A tryptophan on one of the target's helices is the most distinctive residue of the site, its broad indole ring sharing that helix with an aspartate, a valine, a glutamate and a glycine. The target is a VapC family toxin from a type II toxin-antitoxin system of a Bacillota bacterium, and the binder is a nanobody. All structures and outcomes here are computed, with no affinity measurements behind them.

Target sequence: MVAVKVIDANIILRFLTNDLPEQANQAASLLQKLEEGMERAWLPDLFLTDIIWVLEGYYQQPRTQIREWITTILSLPGLEFSNKEIALTALDLYVENKIDWSDAFTASQMLAGGIKEIISFDQHFDRVKGVTRIEP

Starting nanobody: QVQLQESGGGLVQAGGSLRLSCAASGSSSRINIMGWYRQAPGKQRELLASILDDGFTIYADSVKDRFTISRDNAKNTVYLQINSLKPEDTAVYYCNSFQIDYGYSYGKYWGQGTQVTVSS

Predicted complex (target, then binder):
């Protein structure tokens, strides 16, 4: 059984952006092992958020491109994530409903868990079917 | 609250060198990526160099042999060493910082710019 290791956000960013070709090649080699099931790597929720925000805010990537890249990363058999289906739904909310990533992930968790109400001043949650916003 | 102040620009003869500085104040961040851009009259602002949160550096192909970015964490300052200057390097040089803070938000901040003028 292959031991699980944490994968840092910068490994994935080097692969996706290719800004540093030598490091991008090293990252690609690791991701190939994850694809083949020869390595196991856990991606924490916070690091996924970091990846998305760096891609969006620093690299100025459109949300559709971010969804495509993250969907590919989450498809890797050796990559472990808390709940991949929640992340995929969140990516759709992020792109289609134009909701910030942290809010999209929260809304996806609510939908998956049957939690219908959120106490929030942020009207963006009104864009999510199945979620009811309540102001305090 | 984040403020960036560039310095070190000026008039220099072709072939000369300058060291630009960017001091950051008021920042508290989990991730901080800093970079240098320039904008010549009538042109779009272009990225020259970045220093990533983990310390690795990225350069535009047009300047990678002549420019060097570095960071002094004790002074919270980023530098751009610009060597073998040419008249076409004349521009306003801007410092930029992308930050993810501990309050689960991000921001992108610009300095006011410092003029570099290269005479023949």
């Amino acid at each position: 059984m292959v031991a699980v290791k944490v994968i840092d956000a910068n490994i994935i960013l080097r692969f996706l952006t290719n800004d540093l070709p030598e490091q991008a090649n090293q990252a690609a080699s690791l991701l190939q092992k994850l694809e083949e099931g020869m390595e196991r790597a856990w991606l924490p929720d916070l690091f996924l958020t970091d990846i998305i925000w760096v891609l969006e805010g620093y690299y100025q990537q459109p949300r559709t491109q971010i969804r495509e890249w993250i969907t590919t990363i989450l498809s890797l058999p050796g990559l472990e994530f808390s709940n991949k289906e929640i992340a995929l739904t969140a990516l759709d909310l992020y792109v289609e409903n134009k909701i910030d990533w942290s809010d999209a992930f929260t809304a996806s968790q609510m939908l998956a868990g049957g939690i219908k109400e959120i106490i929030s001043f942020d009207q963006h949650f009104d864009r999510v079917k199945g979620v009811t916003r309540i102001e305090p | 609250q984040v403020q960036l102040q560039e310095s070190g620009g000026g008039l220099v003869q072709a072939g000369g060198s300058l060291r630009l500085s960017c001091a950051a104040s008021g920042s508290s961040s989990r991730i901080n990526i800093m970079g240098w851009y320039r904008q010549a009259p009538g042109k779009q602002r272009e990225l020259l160099a970045s220093i990533l949160d983990d310390g690795f550096t990225i350069y535009a192909d047009s300047v990678k042999d002549r420019f060097t970015i570095s960071r002094d964490n004790a002074k919270n300052t980023v530098y751009l060493q610009i060597n073998s200057l040419k008249p076409e390097d004349t521009a306003v040089y801007y410092c930029n910082s992308f930050q993810i803070d501990y309050g689960y938000s991000y921001g992108k901040y610009w300095g006011q710019g410092t003029q570099v003028t290269v005479s023949s």

Residues are numbered sequentially along each chain, without an antibody numbering scheme. Each trial applies mutations to the incumbent, the best design so far, which at first is the starting nanobody.

## Trial 1: S50L and F98M

Between the incumbent and the S50L/F98M variant, the better predicted binder is the incumbent, by far. The binder's Ser50, in CDR2, hydrogen-bonds to target Tyr58, while Phe98, in CDR3, rests against target Val54, Gly57 and Tyr58. Leucine lacks the hydroxyl and methionine lacks the flat ring, so either could disturb this patch. The variant has no reliable pose in which to check.

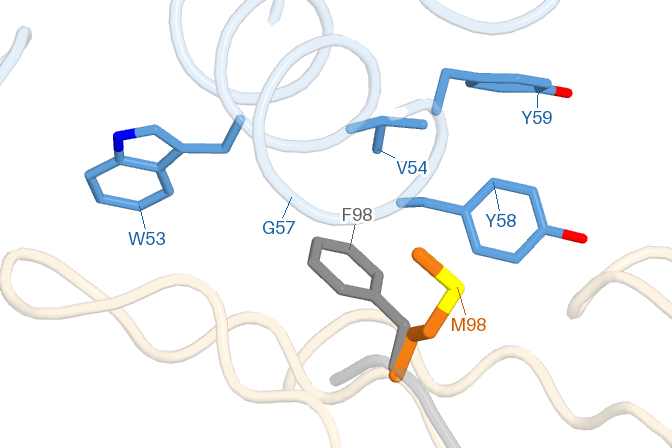
F98M overlaid on the earlier pose near target Val54, Gly57 and Tyr58, with the old side chain gray, the new one orange and target residues blue. These views use one predicted model apiece and draw its polar contacts as dashes; some don't hold up in repeat predictions, and the text doesn't count them.

## Trial 2: I31Q, S50A and F56L

With I31Q, S50A and F56L, modelled binding drops sharply. In the incumbent, Ile31 of CDR1 touches target Asp50, and Phe56 of CDR2 covers target Leu20 and Gln23. The mutations make the first polar, shrink the second and again remove the hydroxyl that bonds to target Tyr58. No convincing complex emerges, and their effects cannot be separated.

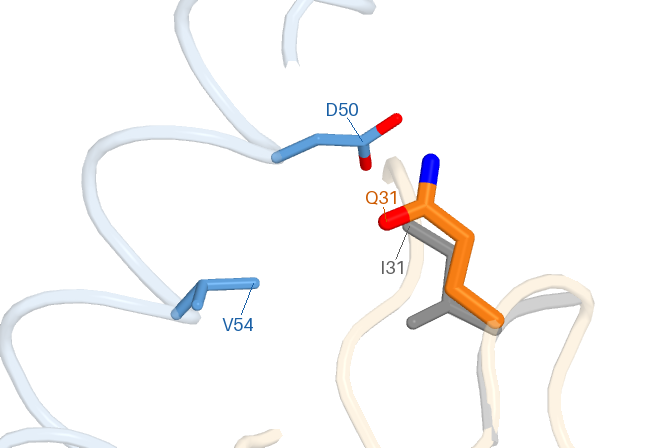
I31Q superimposed on the earlier pose, beside target Asp50 and Val54.

## Trial 3: I58L and F98Y

I58L and F98Y presumably make the binder far inferior to the incumbent. Both look conservative, yet the variant cannot be placed with confidence. Leucine shifts the branch point of a CDR2 side chain lying against target Asp19 and Leu20. Tyrosine adds a hydroxyl near target Val54 and Gly57, where it may lack room or a partner.

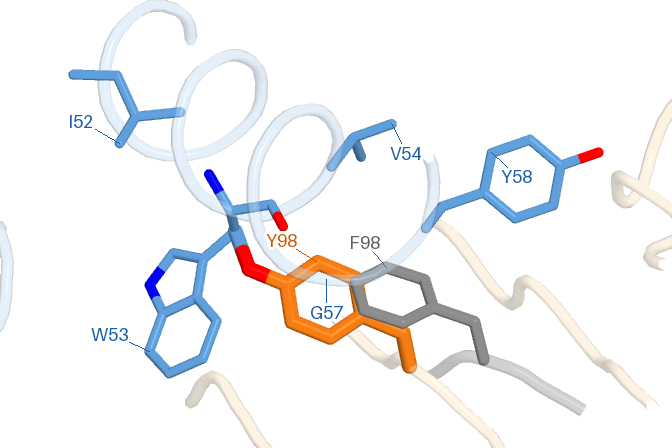
F98Y with target Trp53, Val54, Gly57 and Tyr58.

## Trial 4: F56Y and Y106V

F56Y with Y106V probably impairs binding severely. The binder's Tyr106, in CDR3, lies against target Trp53, Glu56 and Gly57 and hydrogen-bonds to that glutamate. Valine offers neither the reach nor the hydroxyl, a plausible reason why the pose becomes uncertain, although the hydroxyl added at binder position 56 may also contribute.

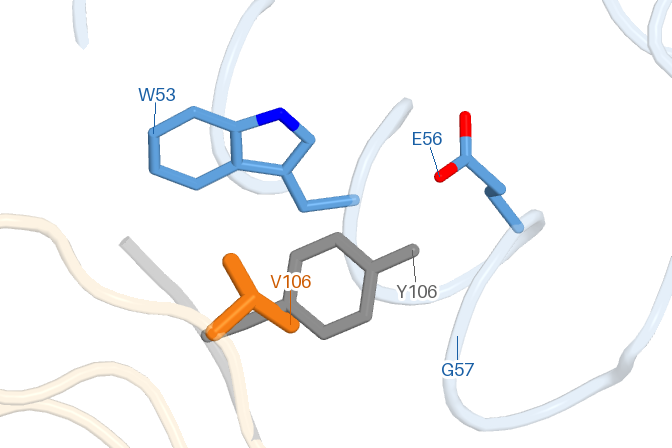
Y106V overlaid on the earlier pose, with target Trp53, Glu56 and Gly57.

## Trial 5: I33W, F56S and Y106H

Set against the I33W/F56S/Y106H variant, the incumbent is predicted to bind better. Tryptophan adds bulk where Ile33 of CDR1 meets target Tyr58, and serine removes the ring over target Leu20. Histidine keeps a ring at binder position 106 but may be too short to reach target Glu56. Without a dependable pose, these remain conjectures.

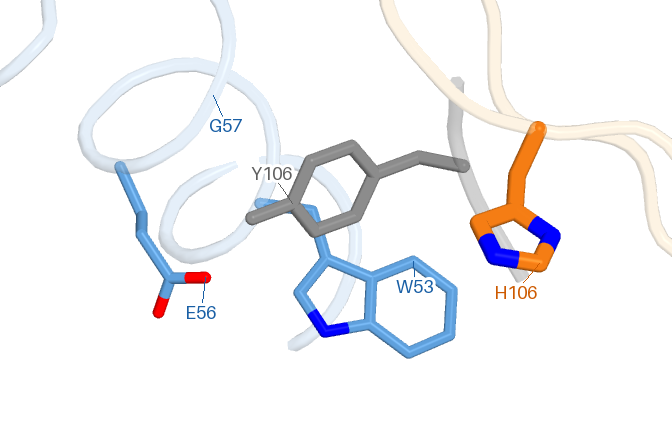
Y106H placed on the earlier pose, near target Trp53, Glu56 and Gly57.

## Trial 6: I31Y

With I31Y, computed binding rises markedly. The isoleucine touches only target Asp50, a charged neighbour poorly matched to a hydrocarbon. Tyrosine instead packs against target Asn10 and Val54 and hydrogen-bonds to Asn10. Its length and polar tip appear to suit a spot that mixes nonpolar surface with an amide. The gain belongs to this mutation alone, and the variant becomes the incumbent.

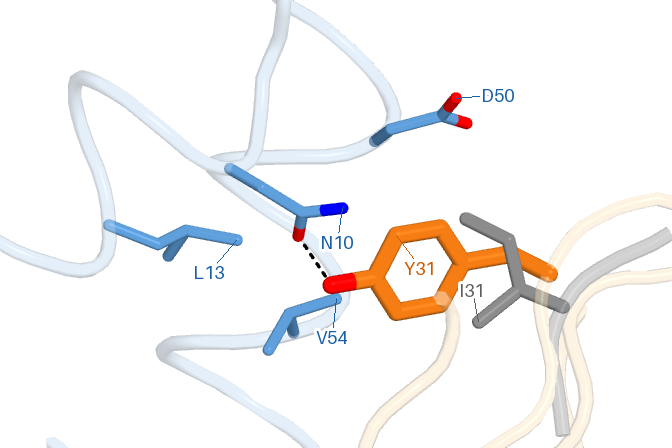
I31Y among target Asn10, Leu13, Asp50 and Val54.

## Trial 7: Y31I and I58K

Y31I and I58K are expected to leave the binder well below the incumbent. The binder's new Lys58 retains contact with target Asp19 and Leu20 and forms a salt bridge with the aspartate. The restored Ile31 touches target Asp50 and Val54 but loses Asn10. Undoing the previous gain likely explains much of the decline, and the salt bridge does not make up for it.

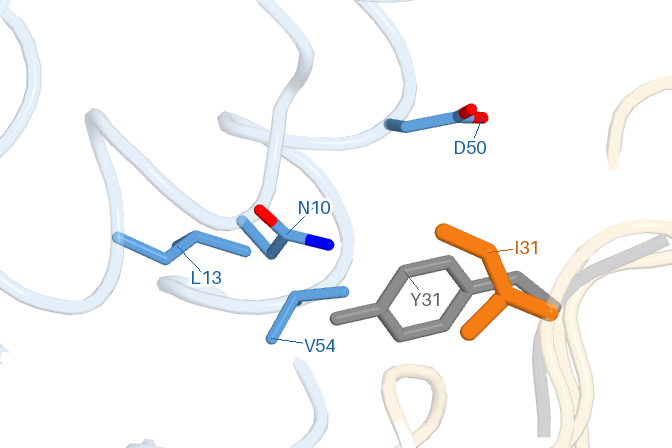
Y31I beside target Asn10, Leu13, Asp50 and Val54.

## Trial 8: I100V

I100V probably weakens binding. The binder's Ile100, in CDR3, spans target Asp50 and Trp53, whereas valine, one carbon shorter, reaches only the tryptophan. Binder Asp54 gains some packing against target Asn10, but this apparently fails to offset the looser fit along the helix.

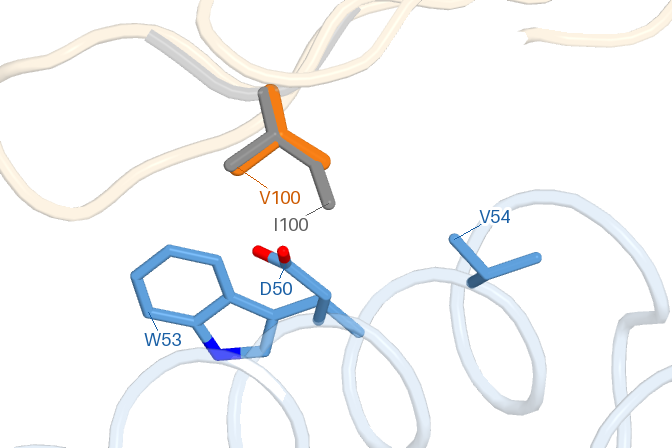
I100V with target Asp50, Trp53 and Val54.

## Trial 9: L52W, F56E and G103S

Of the incumbent and the L52W/F56E/G103S variant, the model favors the variant. Leu52 of CDR2 only grazes target Arg14 and Leu20, while tryptophan fills out against target Arg14, Val54, Tyr58 and Tyr59. The binder's new Glu56 keeps contact with target Leu20 and Gln23 and adds a hydrogen bond to the glutamine. Position 103 in CDR3 makes no lasting contact before or after.

The gain comes despite losing binder Ser50's hydrogen bond to target Tyr58 and binder Asp54's salt bridge to target Arg14. The indole's broad packing is an attractive explanation, but no variant isolates it. All three mutations are carried forward.

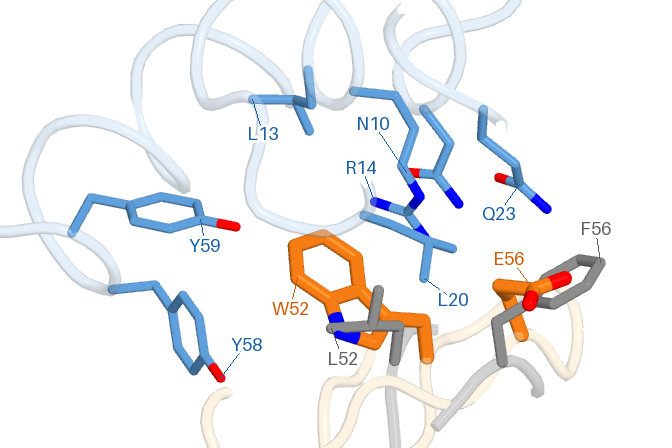
L52W and F56E with target Arg14, Leu20, Gln23, Tyr58 and Tyr59.

## Trial 10: I33H, Y104I and S105W

After I33H, Y104I and S105W, predicted binding falls steeply, and no credible pose remains. Histidine puts a polar ring where binder Ile33 meets target Tyr58. In CDR3, Tyr104 lies against target Leu46 and Trp53, and Ser105 just brushes Trp53. Moving the bulk from one position to the next could crowd that tryptophan, though the cause is unresolved.

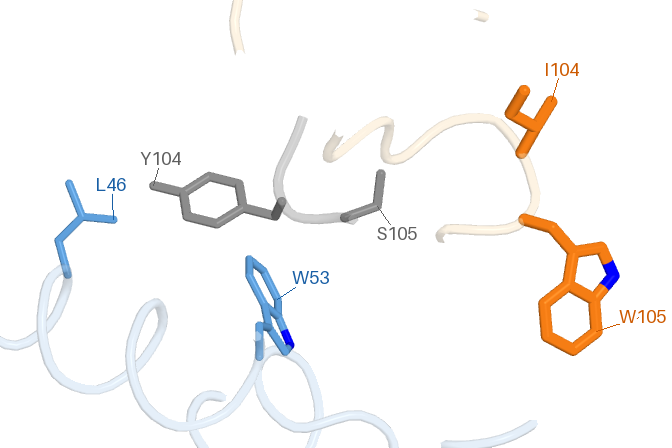
S105W and Y104I overlaid on the earlier pose, with target Leu46 and Trp53.

## Trial 11: R30F, Y31V and Y106L

R30F, Y31V and Y106L presumably yield a much poorer binder than the incumbent. Arg30 of CDR1 touches target Leu46 and forms a salt bridge with target Asp50, while the two tyrosines hydrogen-bond to target Asn10 and Glu56. Nonpolar replacements can make none of these polar links, which may be why the variant finds no trustworthy pose.

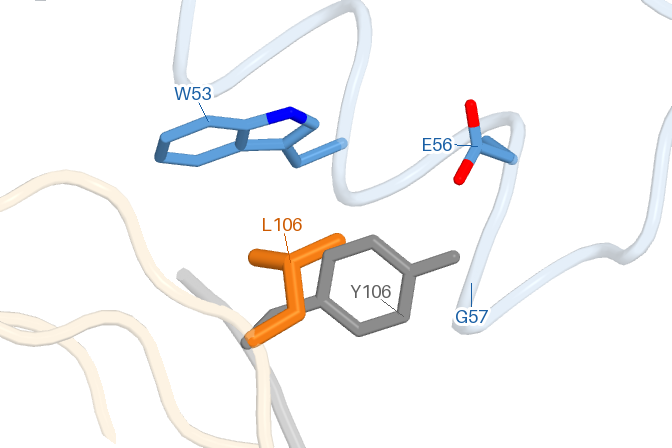
Y106L superimposed on the earlier pose, by target Trp53, Glu56 and Gly57.

## Trial 12: I100V in the newer background

I100V, now applied to the design carrying Trp52, probably impairs binding. Valine again keeps target Trp53 and loses Asp50. Binder Tyr31 picks up contact with target Asp50, and binder Tyr104 with target Ser102, without rescuing the result. Agreement across two backgrounds suggests that isoleucine's extra reach matters.

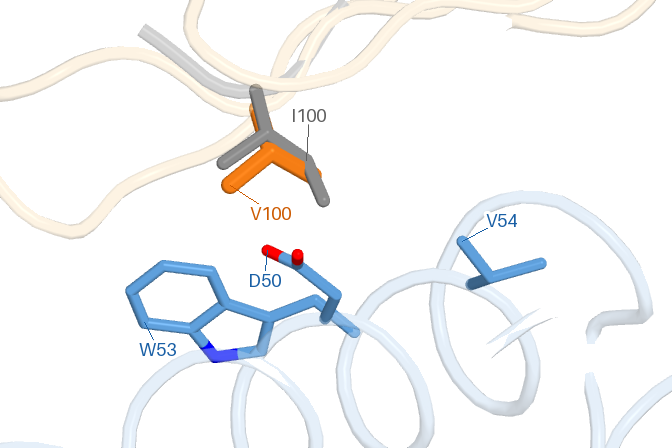
I100V next to target Asp50, Trp53 and Val54.

## Trial 13: R30V, D54E and E56G

Compared with the R30V/D54E/E56G variant, the incumbent is much the stronger predicted binder. Valine cannot pair with target Asp50, and glycine has no side chain to offer target Leu20 and Gln23. Lengthening binder Asp54 may also misplace the carboxylate that hydrogen-bonds to target Asn10. The variant's pose is too uncertain to distinguish these possibilities.

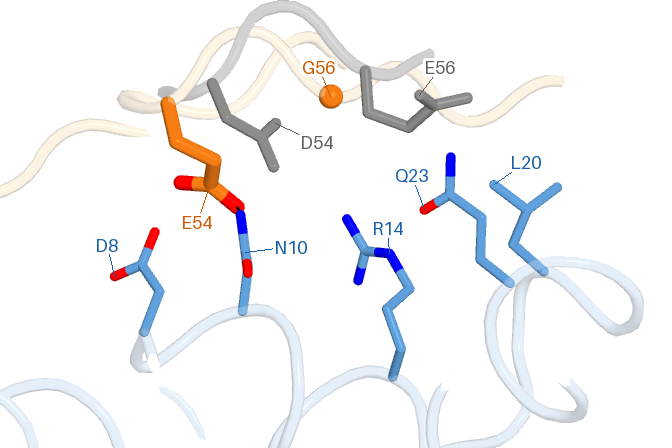
D54E and E56G near target Asn10, Arg14, Leu20 and Gln23.

## Trial 14: E56F, I58K and Y106R

With E56F, I58K and Y106R, modelled binding declines greatly. Yet new salt bridges appear, from binder Lys58 to target Asp19 and from binder Arg106 to target Glu56, and binder Asp54 regains target Arg14. The arginine also packs against target Trp53 and hydrogen-bonds to its backbone.

On the other side, position 106 loses target Gly57, Lys58 loses target Leu20, and binder Trp52 leaves target Val54. Binder Phe56 settles against target Arg14, Asp19 and Leu20, abandoning Gln23. Charge pairing seems a poor substitute for the fit that is lost.

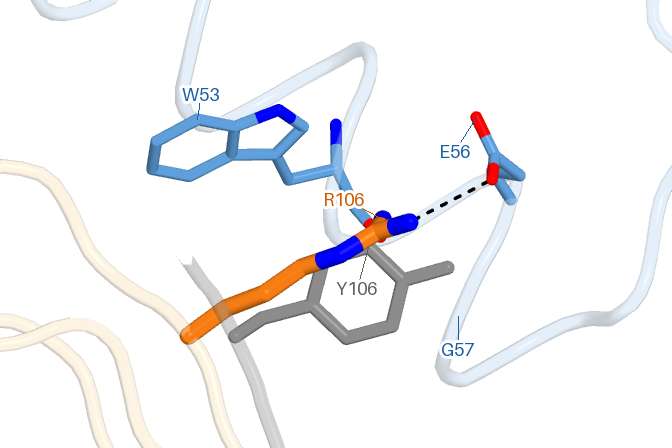
Y106R with target Trp53, Glu56 and Gly57.

## Trial 15: R30K and Y31F

R30K and Y31F are expected to make the binder inferior to the incumbent. Lysine preserves the salt bridge with target Asp50 but leaves Leu46. Phenylalanine keeps target Val54 but, lacking the hydroxyl, loses Asn10. Binder Trp52 trades target Val54 and Tyr58 for Asn10 and Leu13, and binder Glu56 slips off target Leu20. The hydroxyl may help hold this arrangement, although R30K confounds the comparison.

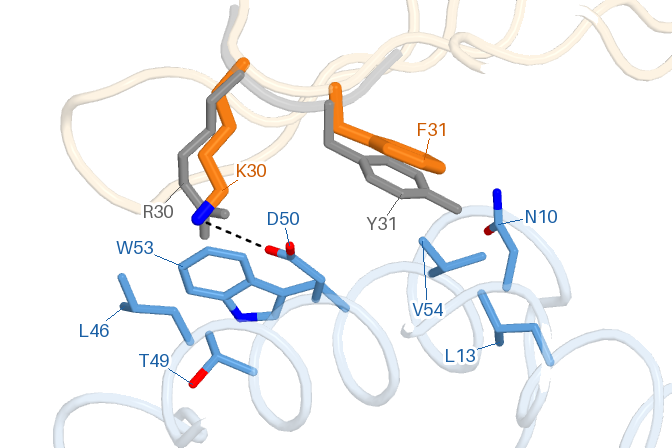
Y31F and R30K among target Asn10, Leu46, Asp50 and Val54.

## Trial 16: Y31I and S105L

Y31I with S105L probably harms binding greatly. Binder Ile31 retreats to target Asp50, giving up Asn10 and Val54, and binder Ile100 loses its own contact with that aspartate. Leucine at 105 does not retain even the serine's light touch on target Trp53. In keeping with trials 6 and 7, losing the tyrosine is the likelier cause.

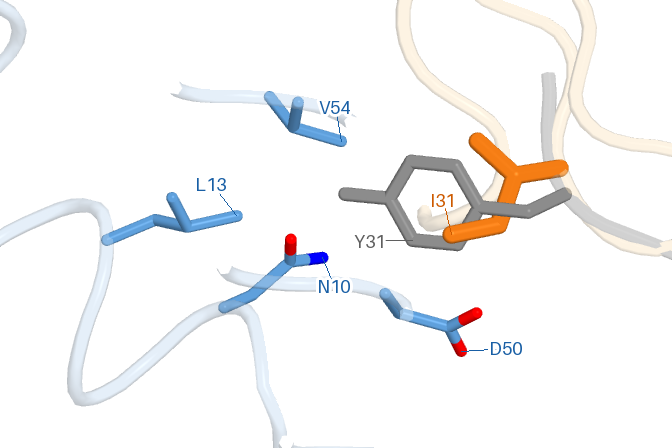
Y31I with target Asn10, Leu13, Asp50 and Val54.

## Trial 17: S28I and Y104S

Between the incumbent and the S28I/Y104S variant, the better computed binder is the variant. Position 28, in CDR1, has no persistent target contact as either residue. Serine at 104 gives up the tyrosine's packing on target Leu46 and Trp53, and binder Arg30 also leaves Leu46. The contacts do not explain the gain, though they suggest that covering Leu46 is dispensable. Both mutations are kept.

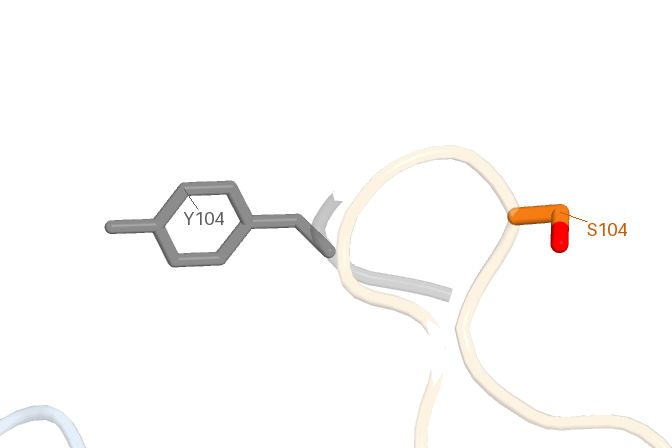
Y104S with the old binder laid onto the new pose, and no target residue close enough to be drawn.

## Trial 18: Y102R

With Y102R, predicted binding drops. The binder's Tyr102, in CDR3, packs against target Thr49 and Trp53 and hydrogen-bonds to Asp50. Arginine could in principle pair with the aspartate, but it makes no stable contact, and binder Arg30's return to target Leu46 does not compensate. A rigid ring with a hydroxyl appears to suit this spot better than a flexible cation.

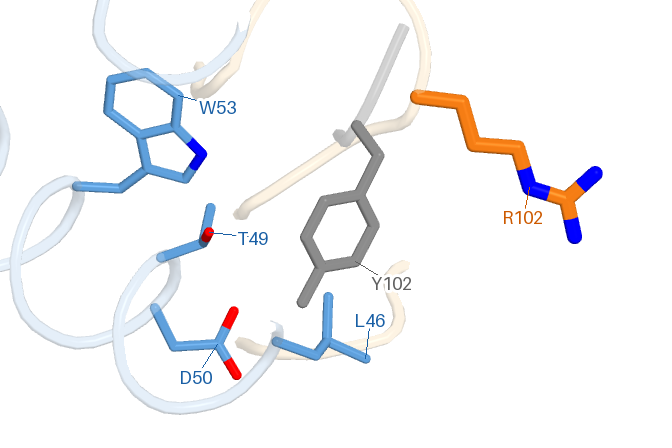
Y102R beside target Leu46, Thr49, Asp50 and Trp53.

## The final design and what the target favors

The best design overall comes from trial 17 and carries S28I, I31Y, L52W, F56E, G103S and Y104S. It is predicted to bind far better than the starting nanobody, with a confidently modelled interface.

Final nanobody: QVQLQESGGGLVQAGGSLRLSCAASGSISRYNIMGWYRQAPGKQRELLASIWDDGETIYADSVKDRFTISRDNAKNTVYLQINSLKPEDTAVYYCNSFQIDYSSSYGKYWGQGTQVTVSS

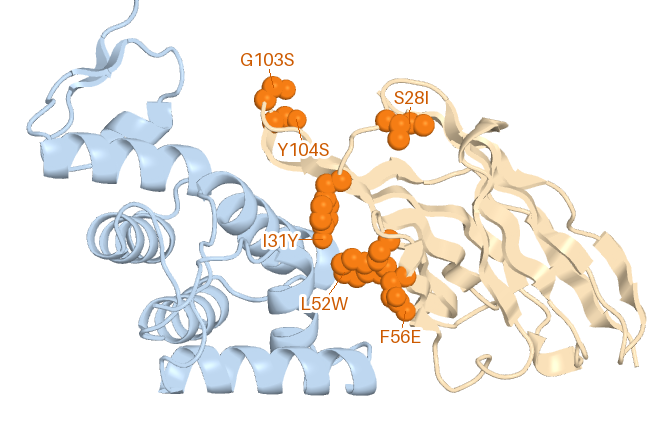
The final complex, with the target pale blue, the binder pale orange and side chains that differ from the start as orange spheres.

The predictions favor close packing along the target's Trp53 helix, with aromatic hydroxyls meeting polar neighbours. Single mutations give the clearest support to three binder residues: Tyr31 for target Asn10 and Val54, Ile100 for Asp50 and Trp53, and Tyr102 for Thr49, Asp50 and Trp53.

Combined mutations give less direct support to a large aromatic at binder position 52, against target Arg14, Val54, Tyr58 and Tyr59, and to a glutamate at 56 that bonds to target Gln23. They also favor retaining Phe98 and Tyr106 over target Gly57, Ile33 against target Tyr58, Ile58 against target Leu20, and Arg30 paired with target Asp50. Binder Asp53 and Asp54 hydrogen-bond to target Asn10, and Lys108 to the backbone of target Gly57, though none is tested alone.

The predictions discourage shortening Ile100, replacing the tyrosines at binder positions 31, 102 and 106, and giving up close packing for extra salt bridges.